The target was a DUF433 domain-containing protein from an Acidobacteriota bacterium.

Target sequence: MAVAATSYEHIAIDENGVPQIVGANTKVVEVVVHMRASGISAEQLAVELPHLTPAQIHSAMAYYWDHKDELDADVARRREYAERMRREMGQPPIVGKLRQQGLI

Starting antibody Fv, with heavy (HC) and light (LC) chains each numbered sequentially: VH: EVQLVESGGGLVQPGRSLKLSCLASGSIFEELLMKWIRQAPGKGLEWVASIYGDGGSTYYADTVKGRFTISRDNARNTLYLQMTSLRSEDTALYYCAANFFVDPSRGLGFWGPGTVVTVSS VL: EIVLTQSPTTMAASPGEKVTLNCLASSSVSLMTWYQQKSGASPKLWIYGTSNLASGVPNRFSGSGSGTSYSLAISSMEAEDVATYYCLHEIFFGPVTFGAGTKLELK

The predicted pose of the binder on its target:
Amino acid sequence: MAVAATSYEHIAIDENGVPQIVGANTKVVEVVVHMRASGISAEQLAVELPHLTPAQIHSAMAYYWDHKDELDADVARRREYAERMRREMGQPPIVGKLRQQGLI
Amino acid sequence: EVQLVESGGGLVQPGRSLKLSCLASGSIFEELLMKWIRQAPGKGLEWVASIYGDGGSTYYADTVKGRFTISRDNARNTLYLQMTSLRSEDTALYYCAANFFVDPSRGLGFWGPGTVVTVSS
Amino acid sequence: EIVLTQSPTTMAASPGEKVTLNCLASSSVSLMTWYQQKSGASPKLWIYGTSNLASGVPNRFSGSGSGTSYSLAISSMEAEDVATYYCLHEIFFGPVTFGAGTKLELK
């Protein structure tokens, strides 16, 4: 819903202030996270993601580089949460049961 | 720990509708990338739909596009699959599965036990 | 669309035998994920990012591959390894493709 245009072809801001690719229902941060997770170039990503055009991906990456500090901080915050949750999942089942019952 | 529990399956006639739910606990729901995966009796796994934590990014398999809608209610920690125009080939065990959005290469680490949908006359 | 072809469709192995399950992609992919599913149970994440073992997976398992050819190996078969194994190429915000599975049985 309601989006604001940017100076980047294919990139608009959604109602929550989040940069997204117009017409693809994909956020800029999602492209960045995918590229980092797979270790591939933007050109290779365009081959793997047939719902996105090369122009859309390159525009998202241009936007990312111009707003790098902000987007990197968002990614880092989310990664920290994920790592914390993974550490909590590593607790033995008996420890979790005891904590739930208030015994430790 | 993240736990997922599906509900809402049942026996329905072709052409009818069902809404599946998946309740998540043990994490901030908005950080989860969530998917519906189904498995027909005696068959393999089939992806149905995916949704990101903020509910803005949704994706569908061609076999369900236009008939199924994935959505989420972050306040209730619940994922939904609205199914319409059901067909006999939609008969399957429907799994809710999740991963943390930020680490997509880690795979779907959390799965519910599934809810059975049977579409039969 | 990427098609994943798993081979063999079924395989039987004796305890202690080396097992190799294959997954062939119709075009080059960057990563492969594997799931183990025992009869009557939900799938479990087994190997992610091509070669990383998920939590709780025994060290006798390994994953490898690149491009179009990927494999899951068990250095020494055990009875608890009886299951169906699915390979998956995951585009986390786009299409997801599962292989048809390889059923591993105890000989």

All structures and effects on binding described here came from computational prediction rather than measurement.

The first mutant carried HC F101->L, replacing a CDR-H3 phenylalanine that rested against target E30 and R78. Predicted target engagement was comparable to that of the starting design, which was retained. The leucine only grazed target E30 and V33, suggesting that the ring's contacts contributed little.

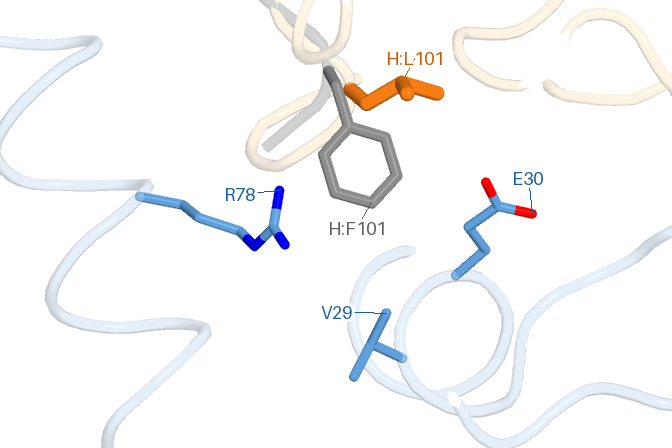
HC F101->L near target V29, E30 and R78, with the old side chain in gray, the new one in orange and target residues in blue. Here and below, any dashes link polar atoms that lie close in one sampled model; only those that persist from model to model count as bonds in the text.

The second mutant combined HC F100->Y and HC V102->T. The phenylalanine lay against target Y81, A82 and M85, while the valine contacted target R78 and R79 and hydrogen-bonded to R79 through its backbone. When both changes were introduced into the starting design, predicted binding declined, and they were dropped. The mutant could not be placed reliably on the target. Adding hydroxyls to a closely fitted surface may have been costly, but neither change was tested alone.

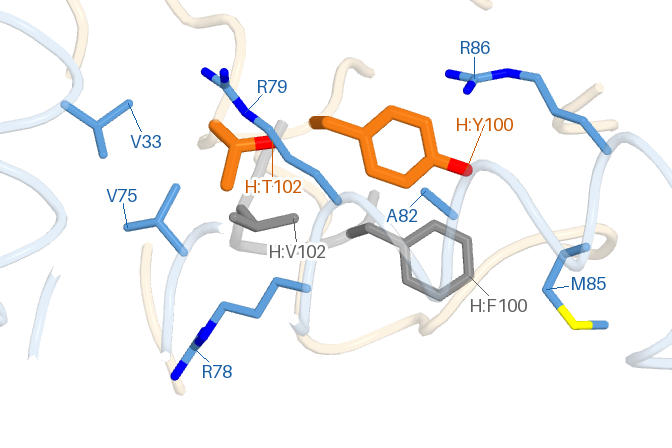
HC F100->Y and HC V102->T near target R78, R79, A82 and M85.

In CDR-H1, HC G26->N was paired with HC I28->T. The glycine had brushed target M85, and the isoleucine had leaned on target Y81 and made a backbone hydrogen bond to it. All told, this mutant was predicted to bind about as well as the starting design and was not kept. In a shifted pose, the asparagine found no lasting partner, while the threonine both touched and hydrogen-bonded to Y81, plausibly standing in for the isoleucine.

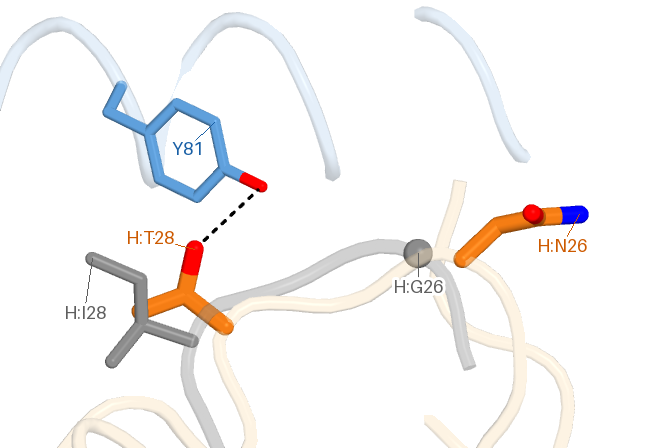
HC G26->N and HC I28->T near target Y81, with the old binder overlaid on the new pose.

HC F101->Y added a hydroxyl to the ring lying against target E30 and R78. In comparison to the starting design, the mutant showed essentially no change in predicted affinity and was set aside. The tyrosine retained the contact with target E30 but not R78, and HC S27 gained a hydrogen bond to target Y81. As with leucine, the position appeared tolerant.

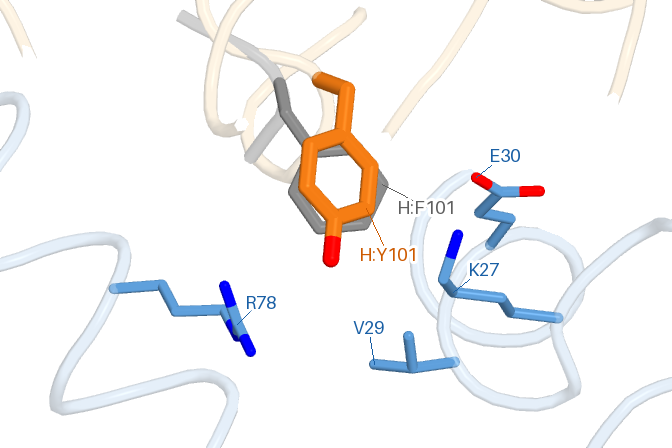
HC F101->Y near target K27, V29, E30 and R78.

HC E30->D shortened a CDR-H1 glutamate that had no persistent contact with the target. Predicted engagement improved, and this mutant became the best design so far. The aspartate only brushed target K27, but the pose shifted. HC V2 met target M85, HC S57 hydrogen-bonded to target H51, and HC Y59 bonded to the backbone of target E48. Meanwhile, HC E31 left target Y81, and backbone-mediated bonds from HC G56 and HC S57 to target N25 were lost. The benefit probably came from this repositioning more than from the aspartate's own contact.

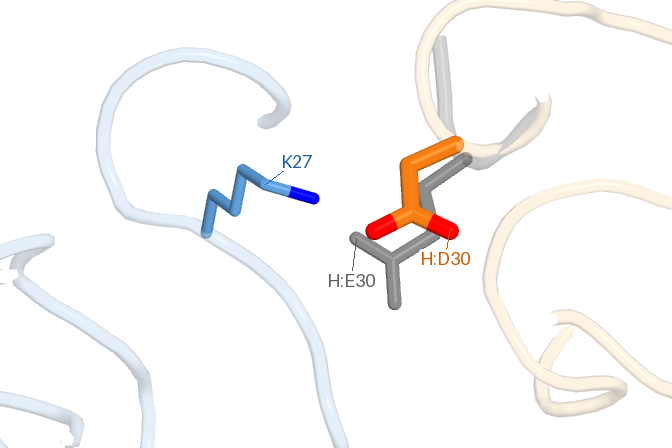
HC E30->D near target K27, with the old binder overlaid on the new pose.

HC Y52->F removed the hydroxyl from a CDR-H2 tyrosine that lay against target L49. With this change in the best design so far, modelled binding declined, so the tyrosine stayed. The pose moved, the ring now met target E30, and HC V2 lost target M85. A wholly nonpolar ring may have been poorly suited to a site bordered by charged and polar residues.

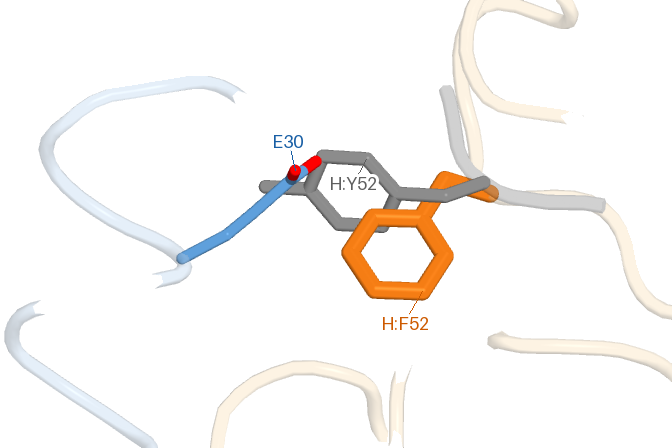
HC Y52->F near target E30, with the old binder overlaid on the new pose.

HC F100->H altered only the ring resting on target Y81, A82 and M85. This mutant was predicted to bind far more weakly than the best design so far and was discarded. No dependable binding arrangement emerged. The smaller, more polar imidazole was probably a poor match for this hydrophobic helix face.

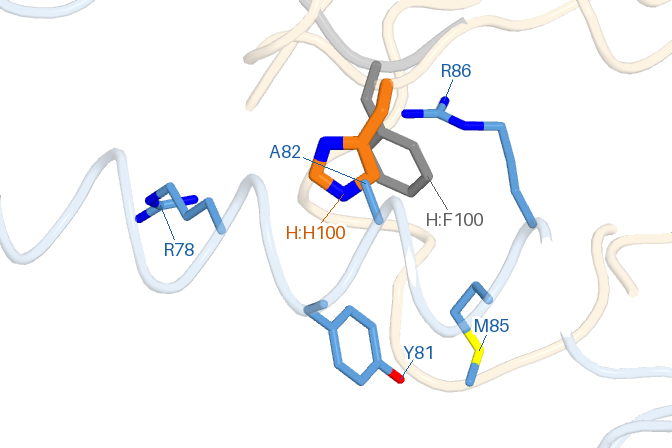
HC F100->H near target Y81, A82 and M85.

The next mutant joined the reversion HC D30->E with HC G56->Y. The aspartate had grazed target K27, and the glycine backbone had hydrogen-bonded to target H51. Compared with the best design so far, the pair showed a loss of predicted affinity and was not adopted. The tyrosine contacted and hydrogen-bonded to target Q20 and N25, and HC D54 regained a salt bridge with target K27, but the glutamate had no steady partner and HC V2 left target M85. The reversion may have undone the earlier gain, although the two effects could not be separated.

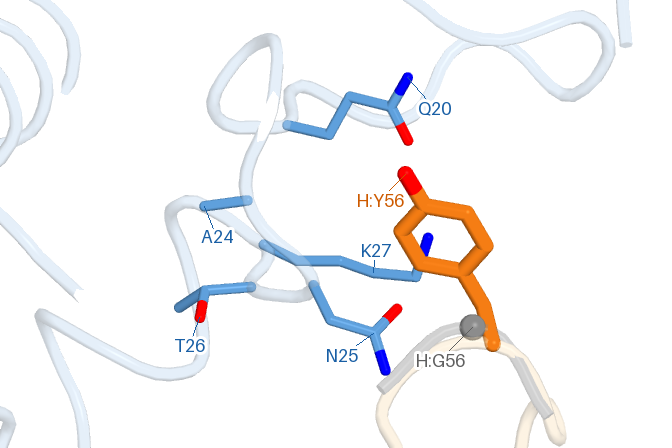
HC G56->Y near target Q20, N25 and K27, with the old binder overlaid on the new pose.

HC D54->S replaced a CDR-H2 aspartate that, in the best design so far, simply lay against target N25. Predicted engagement improved greatly, and the change was carried forward. The serine kept that contact, hydrogen-bonded to target K27 and E30, and also bonded to target E30 through its backbone. HC E31 returned to target Y81. A small neutral hydroxyl could probably serve both the lysine and the glutamate, whereas a carboxylate would be repelled by the latter.

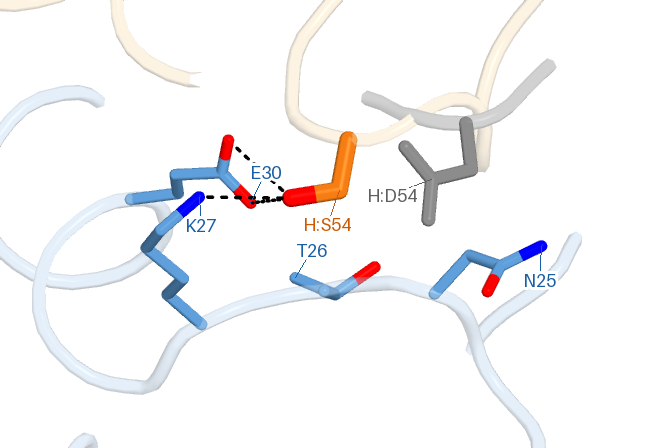
HC D54->S near target N25, K27 and E30.

HC L33->Q changed a CDR-H1 leucine with no regular target contact. When it was introduced into the best design so far, predicted binding held steady, and the leucine was retained. The glutamine likewise found no partner. Elsewhere, HC S27 met target Y81 and HC N99 lost its hydrogen bond to target R86, differences that may have offset each other.

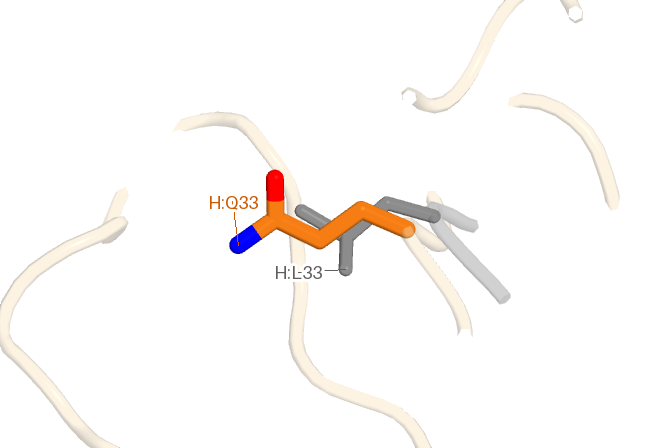
HC L33->Q, with no target residue near enough to be shown.

HC R106->N removed a CDR-H3 arginine that formed a salt bridge with target E83 but also lay against the like-charged target R86. On balance, the mutant was expected to bind no differently from the best design so far, and it was not kept. The asparagine made only glancing contact with R86. Losing an attraction and a repulsion together probably left little net effect.

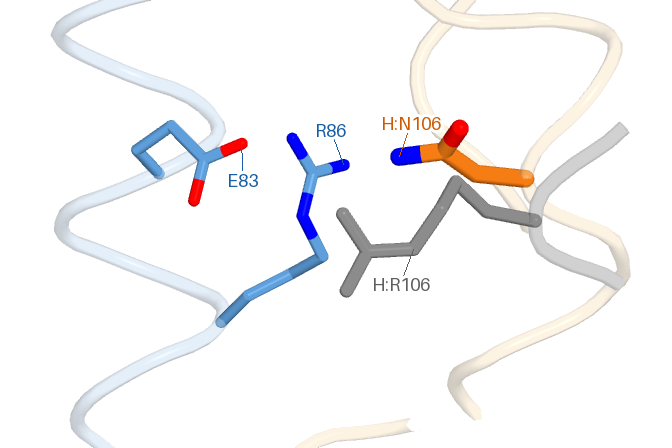
HC R106->N near target E83 and R86.

HC F100->N put an amide in place of the ring on target Y81, A82 and M85. Relative to the best design so far, the mutant showed a large loss of predicted affinity and was discarded. The asparagine scarcely reached A82. HC I28 lost its backbone bond to Y81, HC E31 its contact with Y81, and HC S54 its bond to target K27. The phenylalanine therefore seemed to brace neighbouring loops as well as cover the hydrophobic patch.

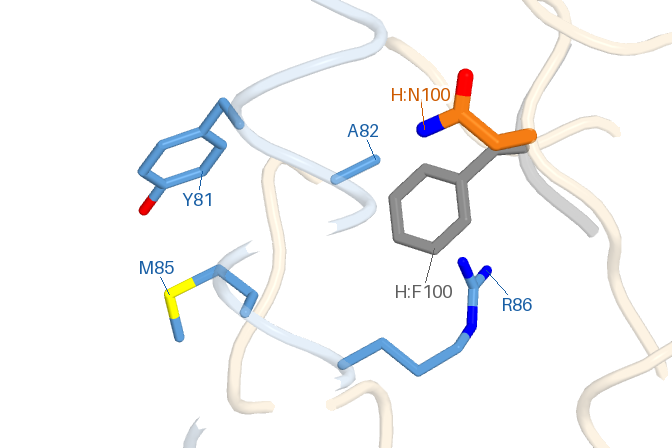
HC F100->N near target Y81, A82 and M85.

HC G55->Y placed a large side chain where a CDR-H2 glycine had lightly touched target N25. Modelled engagement was comparable to that of the best design so far, so the glycine remained. The tyrosine spread across target T26, E30, L49 and H51 and formed a backbone-to-backbone hydrogen bond with N25, while HC F110 gained target M85. These added contacts did not explain the lack of improvement.

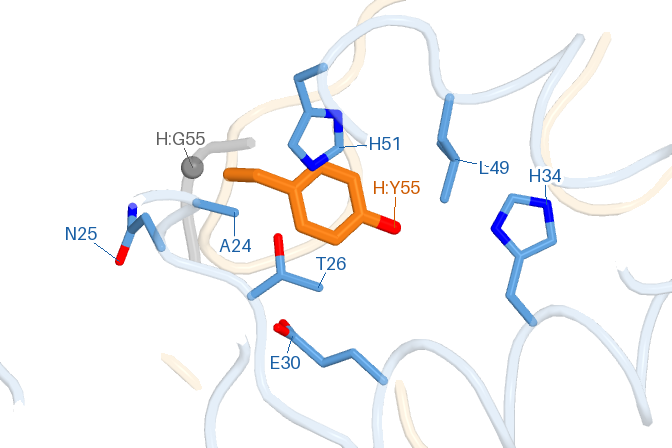
HC G55->Y near target N25, T26, E30, L49 and H51.

HC F100->V and HC R106->S were then combined, replacing the ring on target Y81, A82 and M85 and the arginine beside target E83 and R86. When they entered the best design so far, predicted binding declined, and neither was kept. The valine reached only A82, and the serine held no contact. The pose shifted, bringing HC I28 onto M85 but breaking the salt bridges from HC D103 to target R79 and R86 and the bond from HC N99 to R86. Given the earlier single changes at these positions, the loss of the ring was the likelier cause, though it was not isolated here.

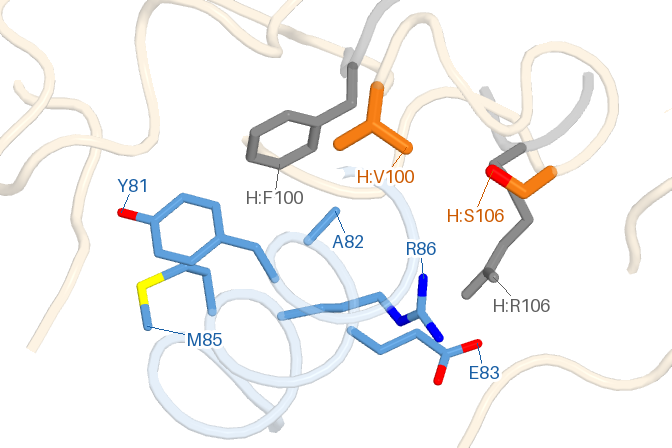
HC F100->V and HC R106->S near target Y81, A82, E83, M85 and R86.

Another mutant paired HC E31->D with HC S105->L. The glutamate had formed a salt bridge with target R78 and touched target Y81, while the serine had no stable contact at this stage. Altogether, the mutant was predicted to bind more strongly and became the best design so far. The aspartate preserved the salt bridge without touching Y81, and the leucine settled against target A37. HC Y52 gained contact with target H34, and HC D30 and HC S57 made backbone hydrogen bonds to target K27 and H51, respectively. Added nonpolar contact and better-seated loops may both have helped, but neither change could be credited alone.

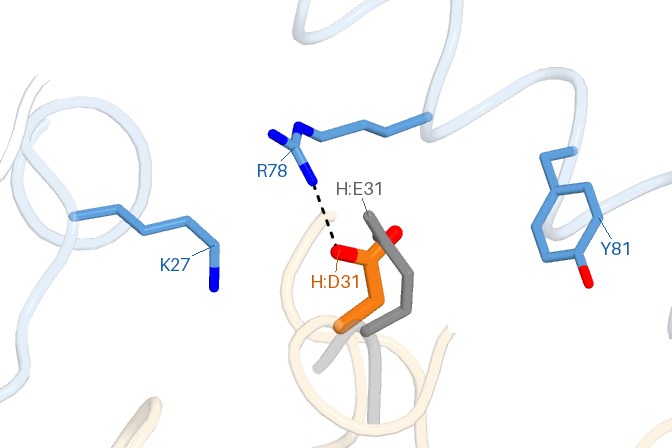
HC E31->D near target K27, R78 and Y81.

HC Y52->H replaced a tyrosine that now hydrogen-bonded to target H34 and lay against target H34, L49 and H51. Against the best design so far, the mutant showed no appreciable change in predicted affinity and was not adopted. The histidine kept L49 and H51 but lost H34. HC S54 gained H51 while giving up its bond to target K27 and its backbone bond to target E30. HC D30 also lost K27, which instead formed a salt bridge with HC D31. These exchanges apparently balanced, and a polar ring may have suited the site better than phenylalanine, although that was tested in an earlier design.

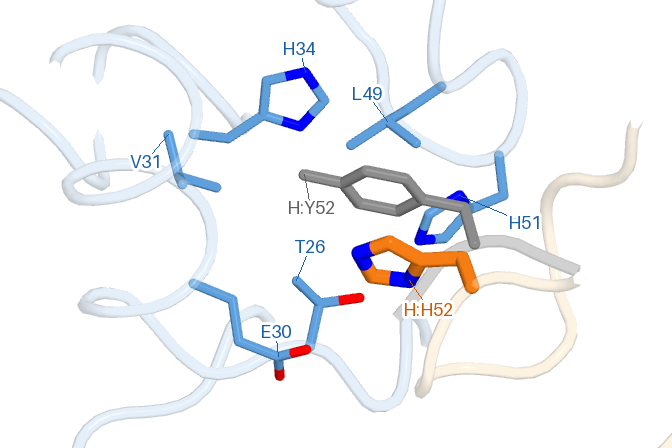
HC Y52->H near target H34, L49 and H51.

The best design overall carried HC E30->D, HC E31->D, HC D54->S and HC S105->L. It was predicted to bind far better than the starting design, with a confidently modelled interface.

Final sequence: VH: EVQLVESGGGLVQPGRSLKLSCLASGSIFDDLLMKWIRQAPGKGLEWVASIYGSGGSTYYADTVKGRFTISRDNARNTLYLQMTSLRSEDTALYYCAANFFVDPLRGLGFWGPGTVVTVSS VL: EIVLTQSPTTMAASPGEKVTLNCLASSSVSLMTWYQQKSGASPKLWIYGTSNLASGVPNRFSGSGSGTSYSLAISSMEAEDVATYYCLHEIFFGPVTFGAGTKLELK

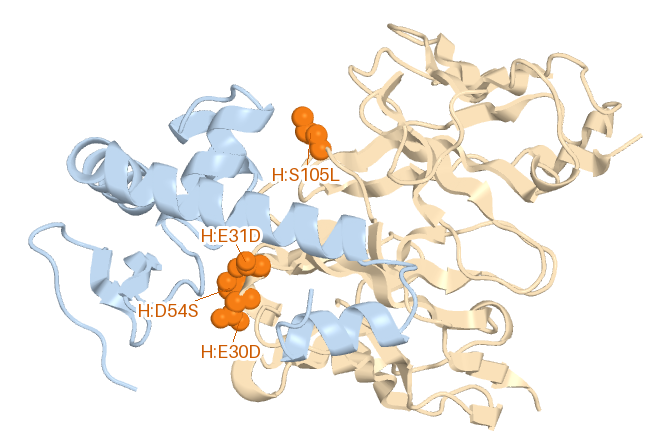
The whole final complex, with the target in pale blue, the binder in pale orange and side chains differing from the start as orange spheres.

The predictions favored, above all, a large nonpolar ring at HC F100, covering target Y81, A82 and M85. Every mutant that made it smaller or more polar fared worse, alone or in combination. HC V2, HC I28 and HC F110 extended this hydrophobic contact, and HC V102 lay against target R78 and R79. The target's arginines were met by acidic side chains, with HC D31 at R78 and HC D103 at R79 and R86.

Near target K27 and E30, the models preferred a small neutral hydrogen-bonding residue, HC S54, to an acid, and the shorter acid was favored at HC D30. Around target H34, L49 and H51, they favored a ring with a polar group, as in HC Y52, while HC S57 bonded to H51. Nonpolar side chains covered the neighbouring surface, with HC P104, HC L105 and LC F92 at target A37 and the unaltered LC F93 at target H34 and L49. HC L33, HC F101 and HC R106 tolerated the single changes tried, and tyrosine at HC G55 added contact without predicted benefit. The predictions argued most clearly against shrinking or polarizing HC F100, stripping the polar group from HC Y52, and returning a negative charge to HC S54.